# Side chains at the interface of a minibinder and a DUF5615 protein

The starting design was an 82-residue helical minibinder that sat against its target, a DUF5615 domain-containing protein from Thermoleophilia, mainly through its third helix. All structures and binding outcomes here were predicted by computation, and none was measured.

Target sequence: MNLLLDEMLSAVIAEQLRIRDHDAAAVDERADLRGLADIDLFERAQVEERAVVTYDRDDFLTLDRRYRDHGRDHHGIVIVNPRRFPQGAGTIGALVAALEALLATGPPYPSFVHWLH

Starting design: QPVDPRGKTEAELYRLLRARYGATAKELLRENGFAPDSPVAEEILDASVSTNMYLLFYSGQITAEDFEDDVLDRIAEALARQ

Structure prediction before any mutation:
């Protein structure tokens, strides 16, 4: 399972996951991905075969429904629980640990949506 | 008892979910000094539930606790905008 962290997540998280031998990229470190609308970012995630990691559940759940309605599979969505992982520098270590634990178990099913605890 | 989404339009499902979870929103509105019948209360109630999140719960993709946390988060977000 390969990850793409949206602009709401620090690129440091992707760097730490790569040090731990996982394939992770962040929008913040990719000039070709910065400023894309969510639909365009999600399409790029499919080309790169990556699950999107995001706090923006409404927009990405709408994209999940759109894909299902058109008979298209996707590579997954990981929704960060803001109660467990408030946005900010203080949560980087906790997010790295939680995402690594998810990566160790792998995708539960095609076109998955996962609520990160 | 979970609301059964089968045979319902999105609008019908939304109305049932809003009714089911509206008491929580009204209680939080009162605790934050807002009248429960005000336009602010209506706006917060309108934001409190997502049919998409409910369908993920009903299909087993997220837990009941995950959905309930989402309702509380939406209420908190709407209150913060006031």
């Amino acid at each position: 399972m390969n990850l793409l962290l949206d602009e709401m997540l620090s690129a440091v998280i992707a760097e730490q996951l790569r040090i731990r031998d996982h394939d992770a990229a962040a929008v913040d470190e990719r000039a070709d991905l910065r400023g894309l609308a969510d639909i365009d970012l999600f399409e790029r995630a499919q080309v790169e075969e990556r699950a999107v990691v995001t706090y923006d559940r409404d927009d990405f759940l709408t994209l999940d429904r759109r894909y299902r309605d058109h008979g298209r599979d996707h590579h997954g969505i990981v929704i960060v629980n803001p109660r467990r992982f408030p946005q900010g520098a203080g949560t980087i270590g906790a997010l790295v640990a939680a995402l690594e634990a998810l990566l160790a178990t792998g995708p539960p099913y095609p076109s998955f949506v996962h609520w990160l605890h | 008892q979970p609301v059964d989404p089968r045979g319902k339009t999105e609008a019908e499902l939304y109305r049932l979910l809003r009714a089911r979870y509206g008491a929580t929103a009204k209680e939080l509105l009162r605790e934050n000094g807002f009248a429960p019948d005000s336009p602010v209360a209506e706006e917060i109630l309108d934001a409190s539930v997502s049919t998409n999140m409910y369908l993920l719960f009903y299909s087993g993709q997220i837990t009941a606790e995950d959905f309930e946390d989402d309702v509380l988060d939406r209420i908190a977000e709407a209150l913060a905008r006031q």

Along binder helix 3, D66 met target W115, D69 and D73 lay against target R83, and D70 and R74 formed salt bridges with target R57 and D58, respectively. From helix 1, E10 paired with target R65. Each mutant was made from, and compared with, the best design so far, called the baseline.

## The charged face of helix 3 and its surroundings

The binder replacement D66A was expected to reduce affinity. The aspartate had rested against target W115, a strand residue, and hydrogen-bonded to it. The mutant could not be placed reliably, but alanine's methyl group offers no hydrogen bond and less surface, which probably mattered.

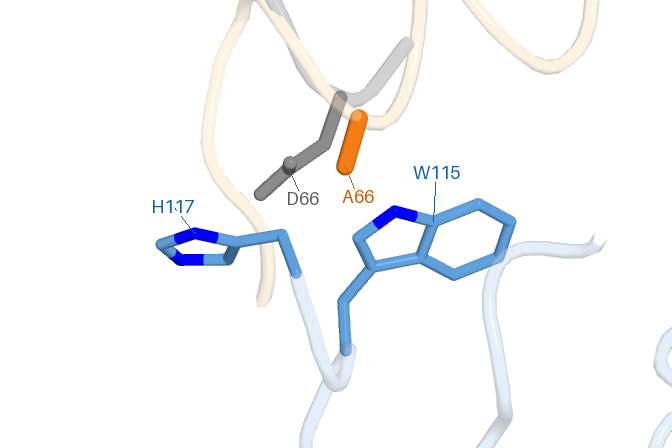
D66A near target W115 and H117, with the old side chain in gray, the new one in orange and target residues in blue. In every panel, a dashed line is a polar contact in that particular model; some don't hold up in repeat predictions, and the text doesn't count them.

D69T, a turn further along helix 3, was also expected to reduce affinity. D69 had leaned on R83 in a target loop, and with threonine no dependable binding arrangement emerged. A negative charge may have been useful beside that arginine.

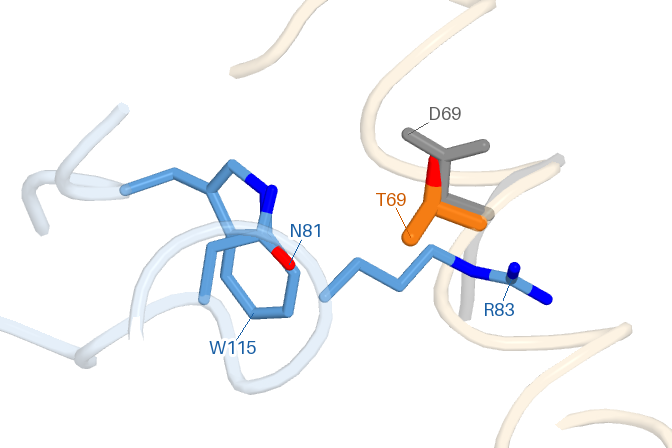
D69T laid onto the earlier design's pose, with target N81, R83 and W115.

Reduced affinity was predicted for E10D in helix 1. The glutamate had formed a salt bridge with target R65, while the mutant's position on the target was uncertain. Aspartate keeps the charge but is one methylene shorter, suggesting that reach counted.

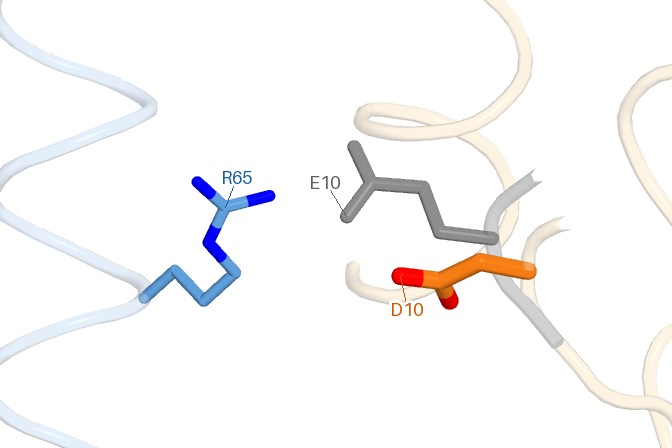
E10D laid onto the earlier design's pose, with target R65.

In helix 3, R74K was expected to reduce affinity. R74 had paired with target D58 while lying near the like-charged target R57. The lysine mutant gave no trustworthy pose; perhaps arginine's broad guanidinium group engaged the carboxylate in a way that an amine could not.

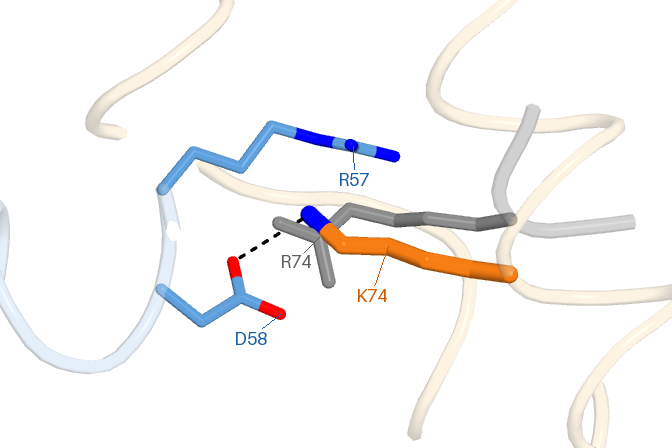
R74K with target R57 and D58.

For N52E in helix 2, the expectation was reduced affinity. The asparagine had made no consistent contact with the target, and the mutant's placement was unresolved, so the contacts did not explain the result.

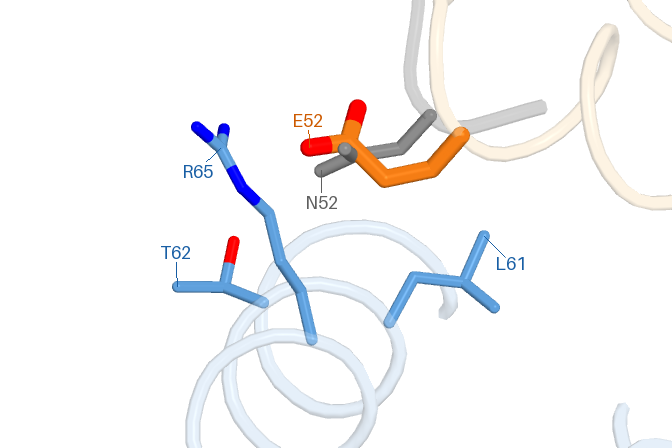
N52E with target L61, T62 and R65.

D69V was predicted to reduce affinity. Where the helix 3 aspartate had lain against target R83, valine left the complex poorly defined. Both valine and threonine are uncharged and branched at the beta carbon, so either lost charge or awkward shape could account for both results at this position.

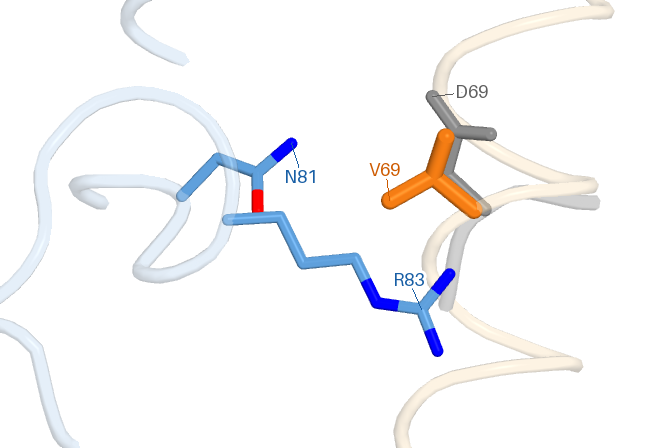
D69V with target N81 and R83.

The helix 2 replacement S48A was expected to reduce affinity. The serine had no regular partner on the target, and the mutant could not be positioned with confidence, leaving the cause unclear.

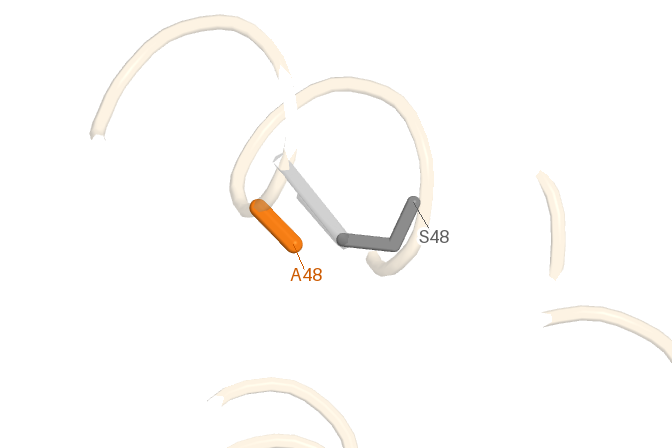
S48A laid onto the earlier design's pose, with no target residue close enough to be drawn.

With D70E in helix 3, expected affinity fell. D70 had nestled against target R57 and formed a salt bridge with it, whereas the mutant had no reliable pose. The charge was unchanged, so the extra length probably fitted poorly.

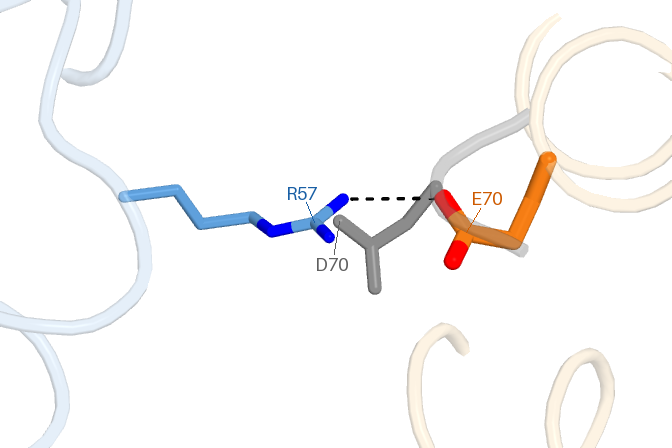
D70E with target R57.

## The edges of the interface

E77W, toward the end of helix 3, was expected to reduce affinity. The glutamate had not engaged the target steadily, and the tryptophan mutant's binding mode was uncertain. No particular contact accounted for the decline.

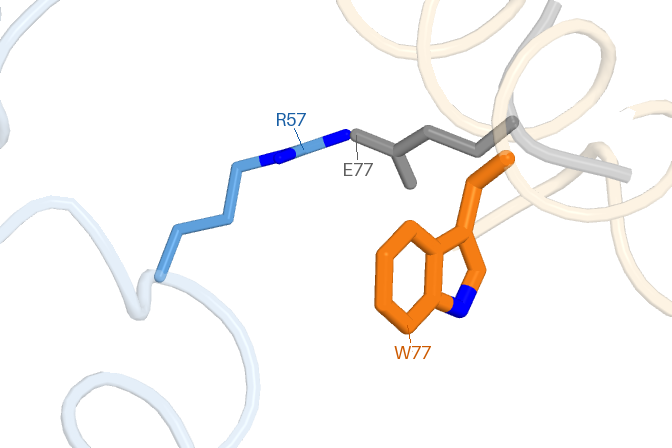
E77W laid onto the earlier design's pose, with target R57.

Q61D, in the binder loop before helix 3, left expected affinity about the same. Neither side chain held a lasting contact with the target. Binder N52 came to rest on target L61, without evident benefit, and the starting design remained the baseline.

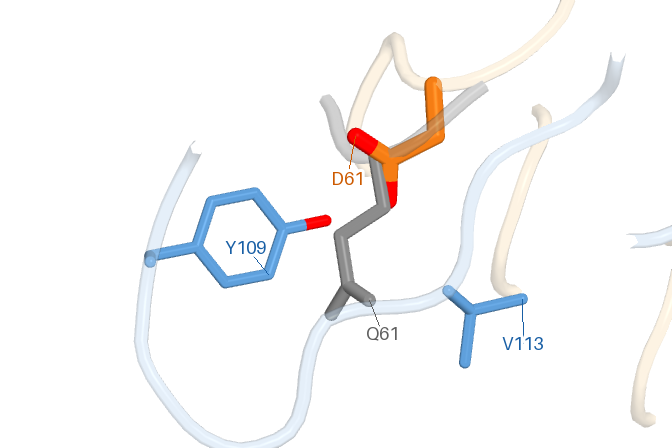
Q61D with target Y109 and V113.

E77K was expected to enhance affinity and became the baseline. Where glutamate had lacked a steady partner, lysine lay near target R57, a pairing of like charges that hardly explained a gain. However, the pose shifted: binder N52 met target L61, binder Q61 hydrogen-bonded to target Y109, and binder D73 touched target P82. The benefit may have come from this resettling. Removing the acid was apparently not sufficient, since tryptophan had done that too.

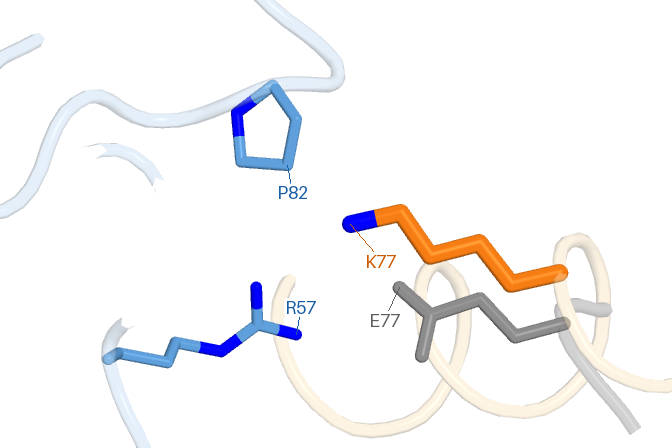
E77K with target R57 and P82.

A large reduction in affinity was expected from E10R. The helix 1 salt bridge to target R65 had relied on an acid, and the mutant yielded no credible pose. Repulsion between the arginines was a plausible cause. Together with E10D, this suggested that the position needed both glutamate's charge and its length.

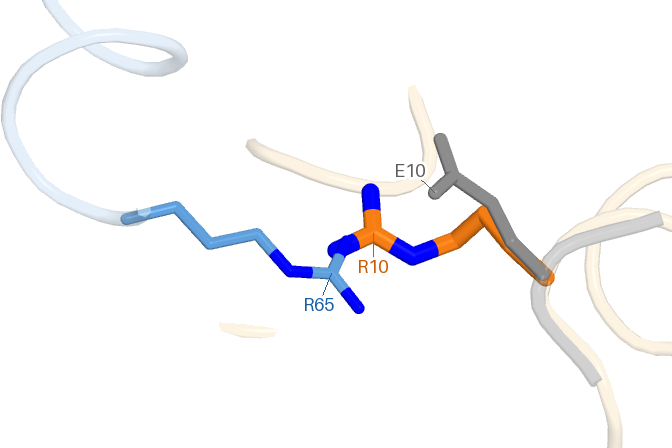
E10R laid onto the earlier design's pose, with target R65.

## Helix 2 and neighboring helix 3

Y58R in helix 2 was expected to enhance affinity greatly, and it joined E77K in the baseline. The tyrosine had made no persistent contact. With arginine, the binder took a different pose, in which R58 formed a salt bridge with target D64, lay against target R68 and V113, and hydrogen-bonded to the backbone of target S111. Its own backbone bonded to target Y109. A long side chain tipped with positively charged hydrogen-bond donors seemed to suit this meeting of helix, strand and loop, despite the like charge of target R68.

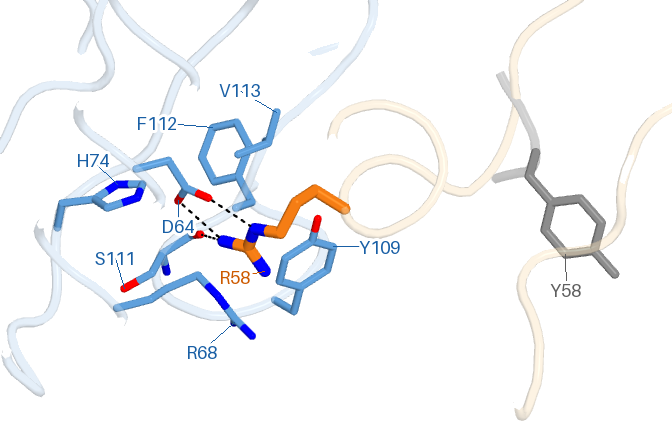
Y58R, with the old binder laid onto the new pose, among target D64, R68, H74, Y109, S111, F112 and V113.

R58Q was expected to reduce affinity sharply. Glutamine kept the backbone hydrogen bond to target Y109 and made a hydrogen bond to target R68, but lost the salt bridge to D64, the bond to S111 and the packing against R68 and V113. Binder T51 also came away from target R57. As neither tyrosine nor glutamine matched arginine, its combination of charge and reach probably mattered more than hydrogen-bonding ability alone.

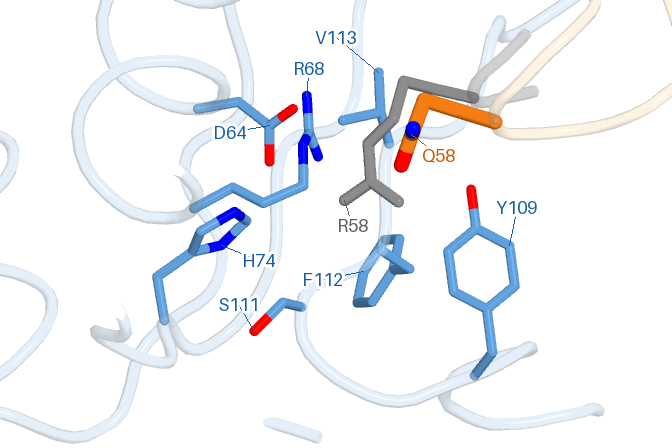
R58Q among target D64, R68, H74, Y109, S111, F112 and V113.

Enhanced affinity was predicted for N52A, which was carried into the baseline. By this stage the asparagine had no stable target contact, and alanine made none either. Elsewhere, the backbone of binder D70 gained a hydrogen bond to target R57, while binder T51 lost its packing against that arginine and its hydrogen bond to target D58. The effect appeared indirect. Small, neutral, helix-favoring alanine may have steadied helix 2 or let it settle where the larger, charged glutamate could not, although glutamate had been tried on an earlier baseline.

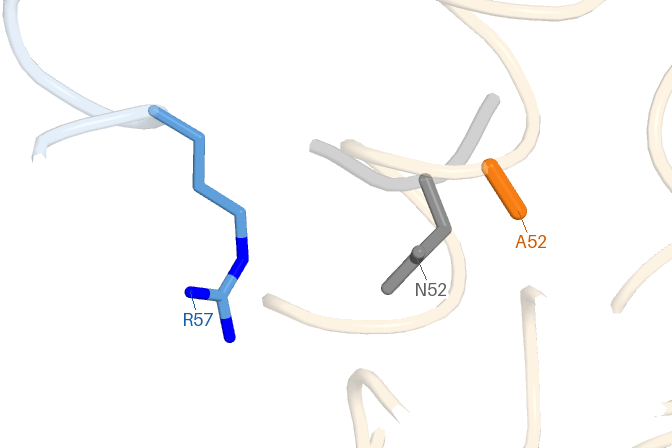
N52A with target R57.

On helix 3, D73I was expected to reduce affinity. Isoleucine still lay against target P82 and R83, but could not keep the salt bridge that D73 made with target R57 in this baseline. The backbone bond from binder D70 to that arginine also disappeared. Binder T51 regained contact with target R57 and binder D69 formed a salt bridge with target R83, but these apparently did not compensate.

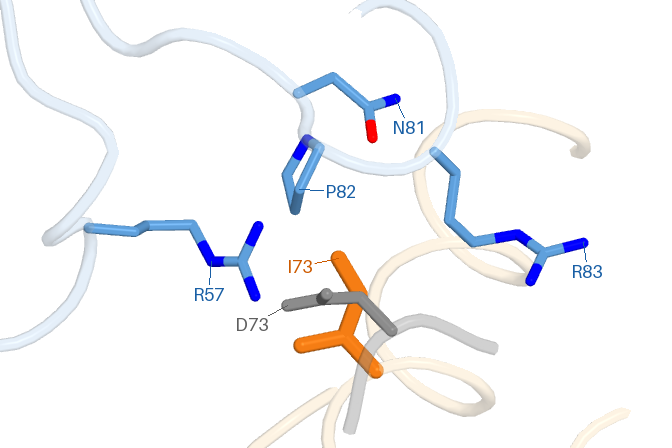
D73I with target R57, N81, P82 and R83.

For L55V in helix 2, affinity was expected to drop. Both leucine and valine touched target L61 and W115. Binder T51 gained contact with target W115, while the backbone bond from binder D70 to target R57 was lost. The shorter, beta-branched valine may have filled this hydrophobic patch less well or suited the helix less.

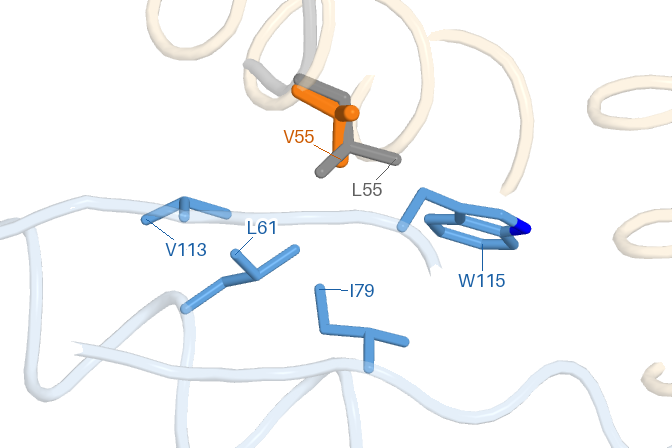
L55V with target L61, I79, V113 and W115.

## The interface as a whole

The best design overall carried E77K, Y58R and N52A. Together these replacements were expected to enhance affinity greatly over the start, and the interface was predicted with confidence.

Final design: QPVDPRGKTEAELYRLLRARYGATAKELLRENGFAPDSPVAEEILDASVSTAMYLLFRSGQITAEDFEDDVLDRIAKALARQ

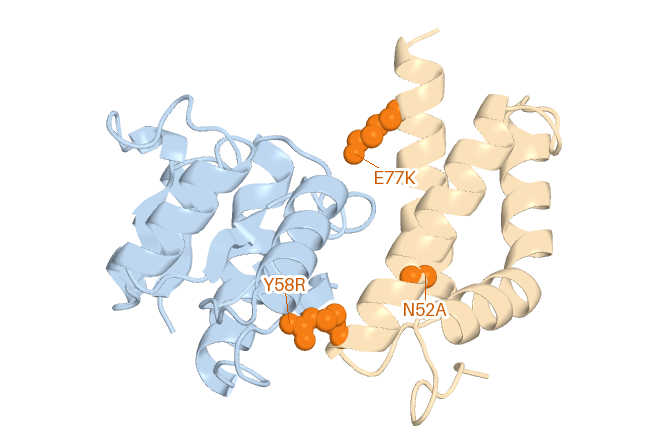
The whole final complex, with the target in pale blue, the binder in pale orange and the side chains that differ from the start as orange spheres.

Against this target, the predictions favored a hydrophobic contact surrounded by well-matched charges. On binder helix 2, they favored arginine at 58, reaching target D64 and the backbone of S111, and leucine at 55, covering target L61 and W115. Binder Y54 also packed against target L61, D64 and R65 and hydrogen-bonded there, though it was never varied. Alanine at 52 and lysine at 77 were preferred, probably for indirect reasons.

On helix 3, the predictions favored aspartates: at 66 for target W115 and H117, at 69 for target N81 and R83, and at 70 and 73 for target R57. Arginine at 74 suited target D58, and glutamate at 10 on helix 1 suited target R65. The changes to avoid most were reversing the charge at 10 and giving up the arginine at 58. The predictions also disfavored trading interface acids for neutral side chains, and even conservative replacements at 10, 55, 70 and 74, where length and shape appeared to matter alongside chemical class.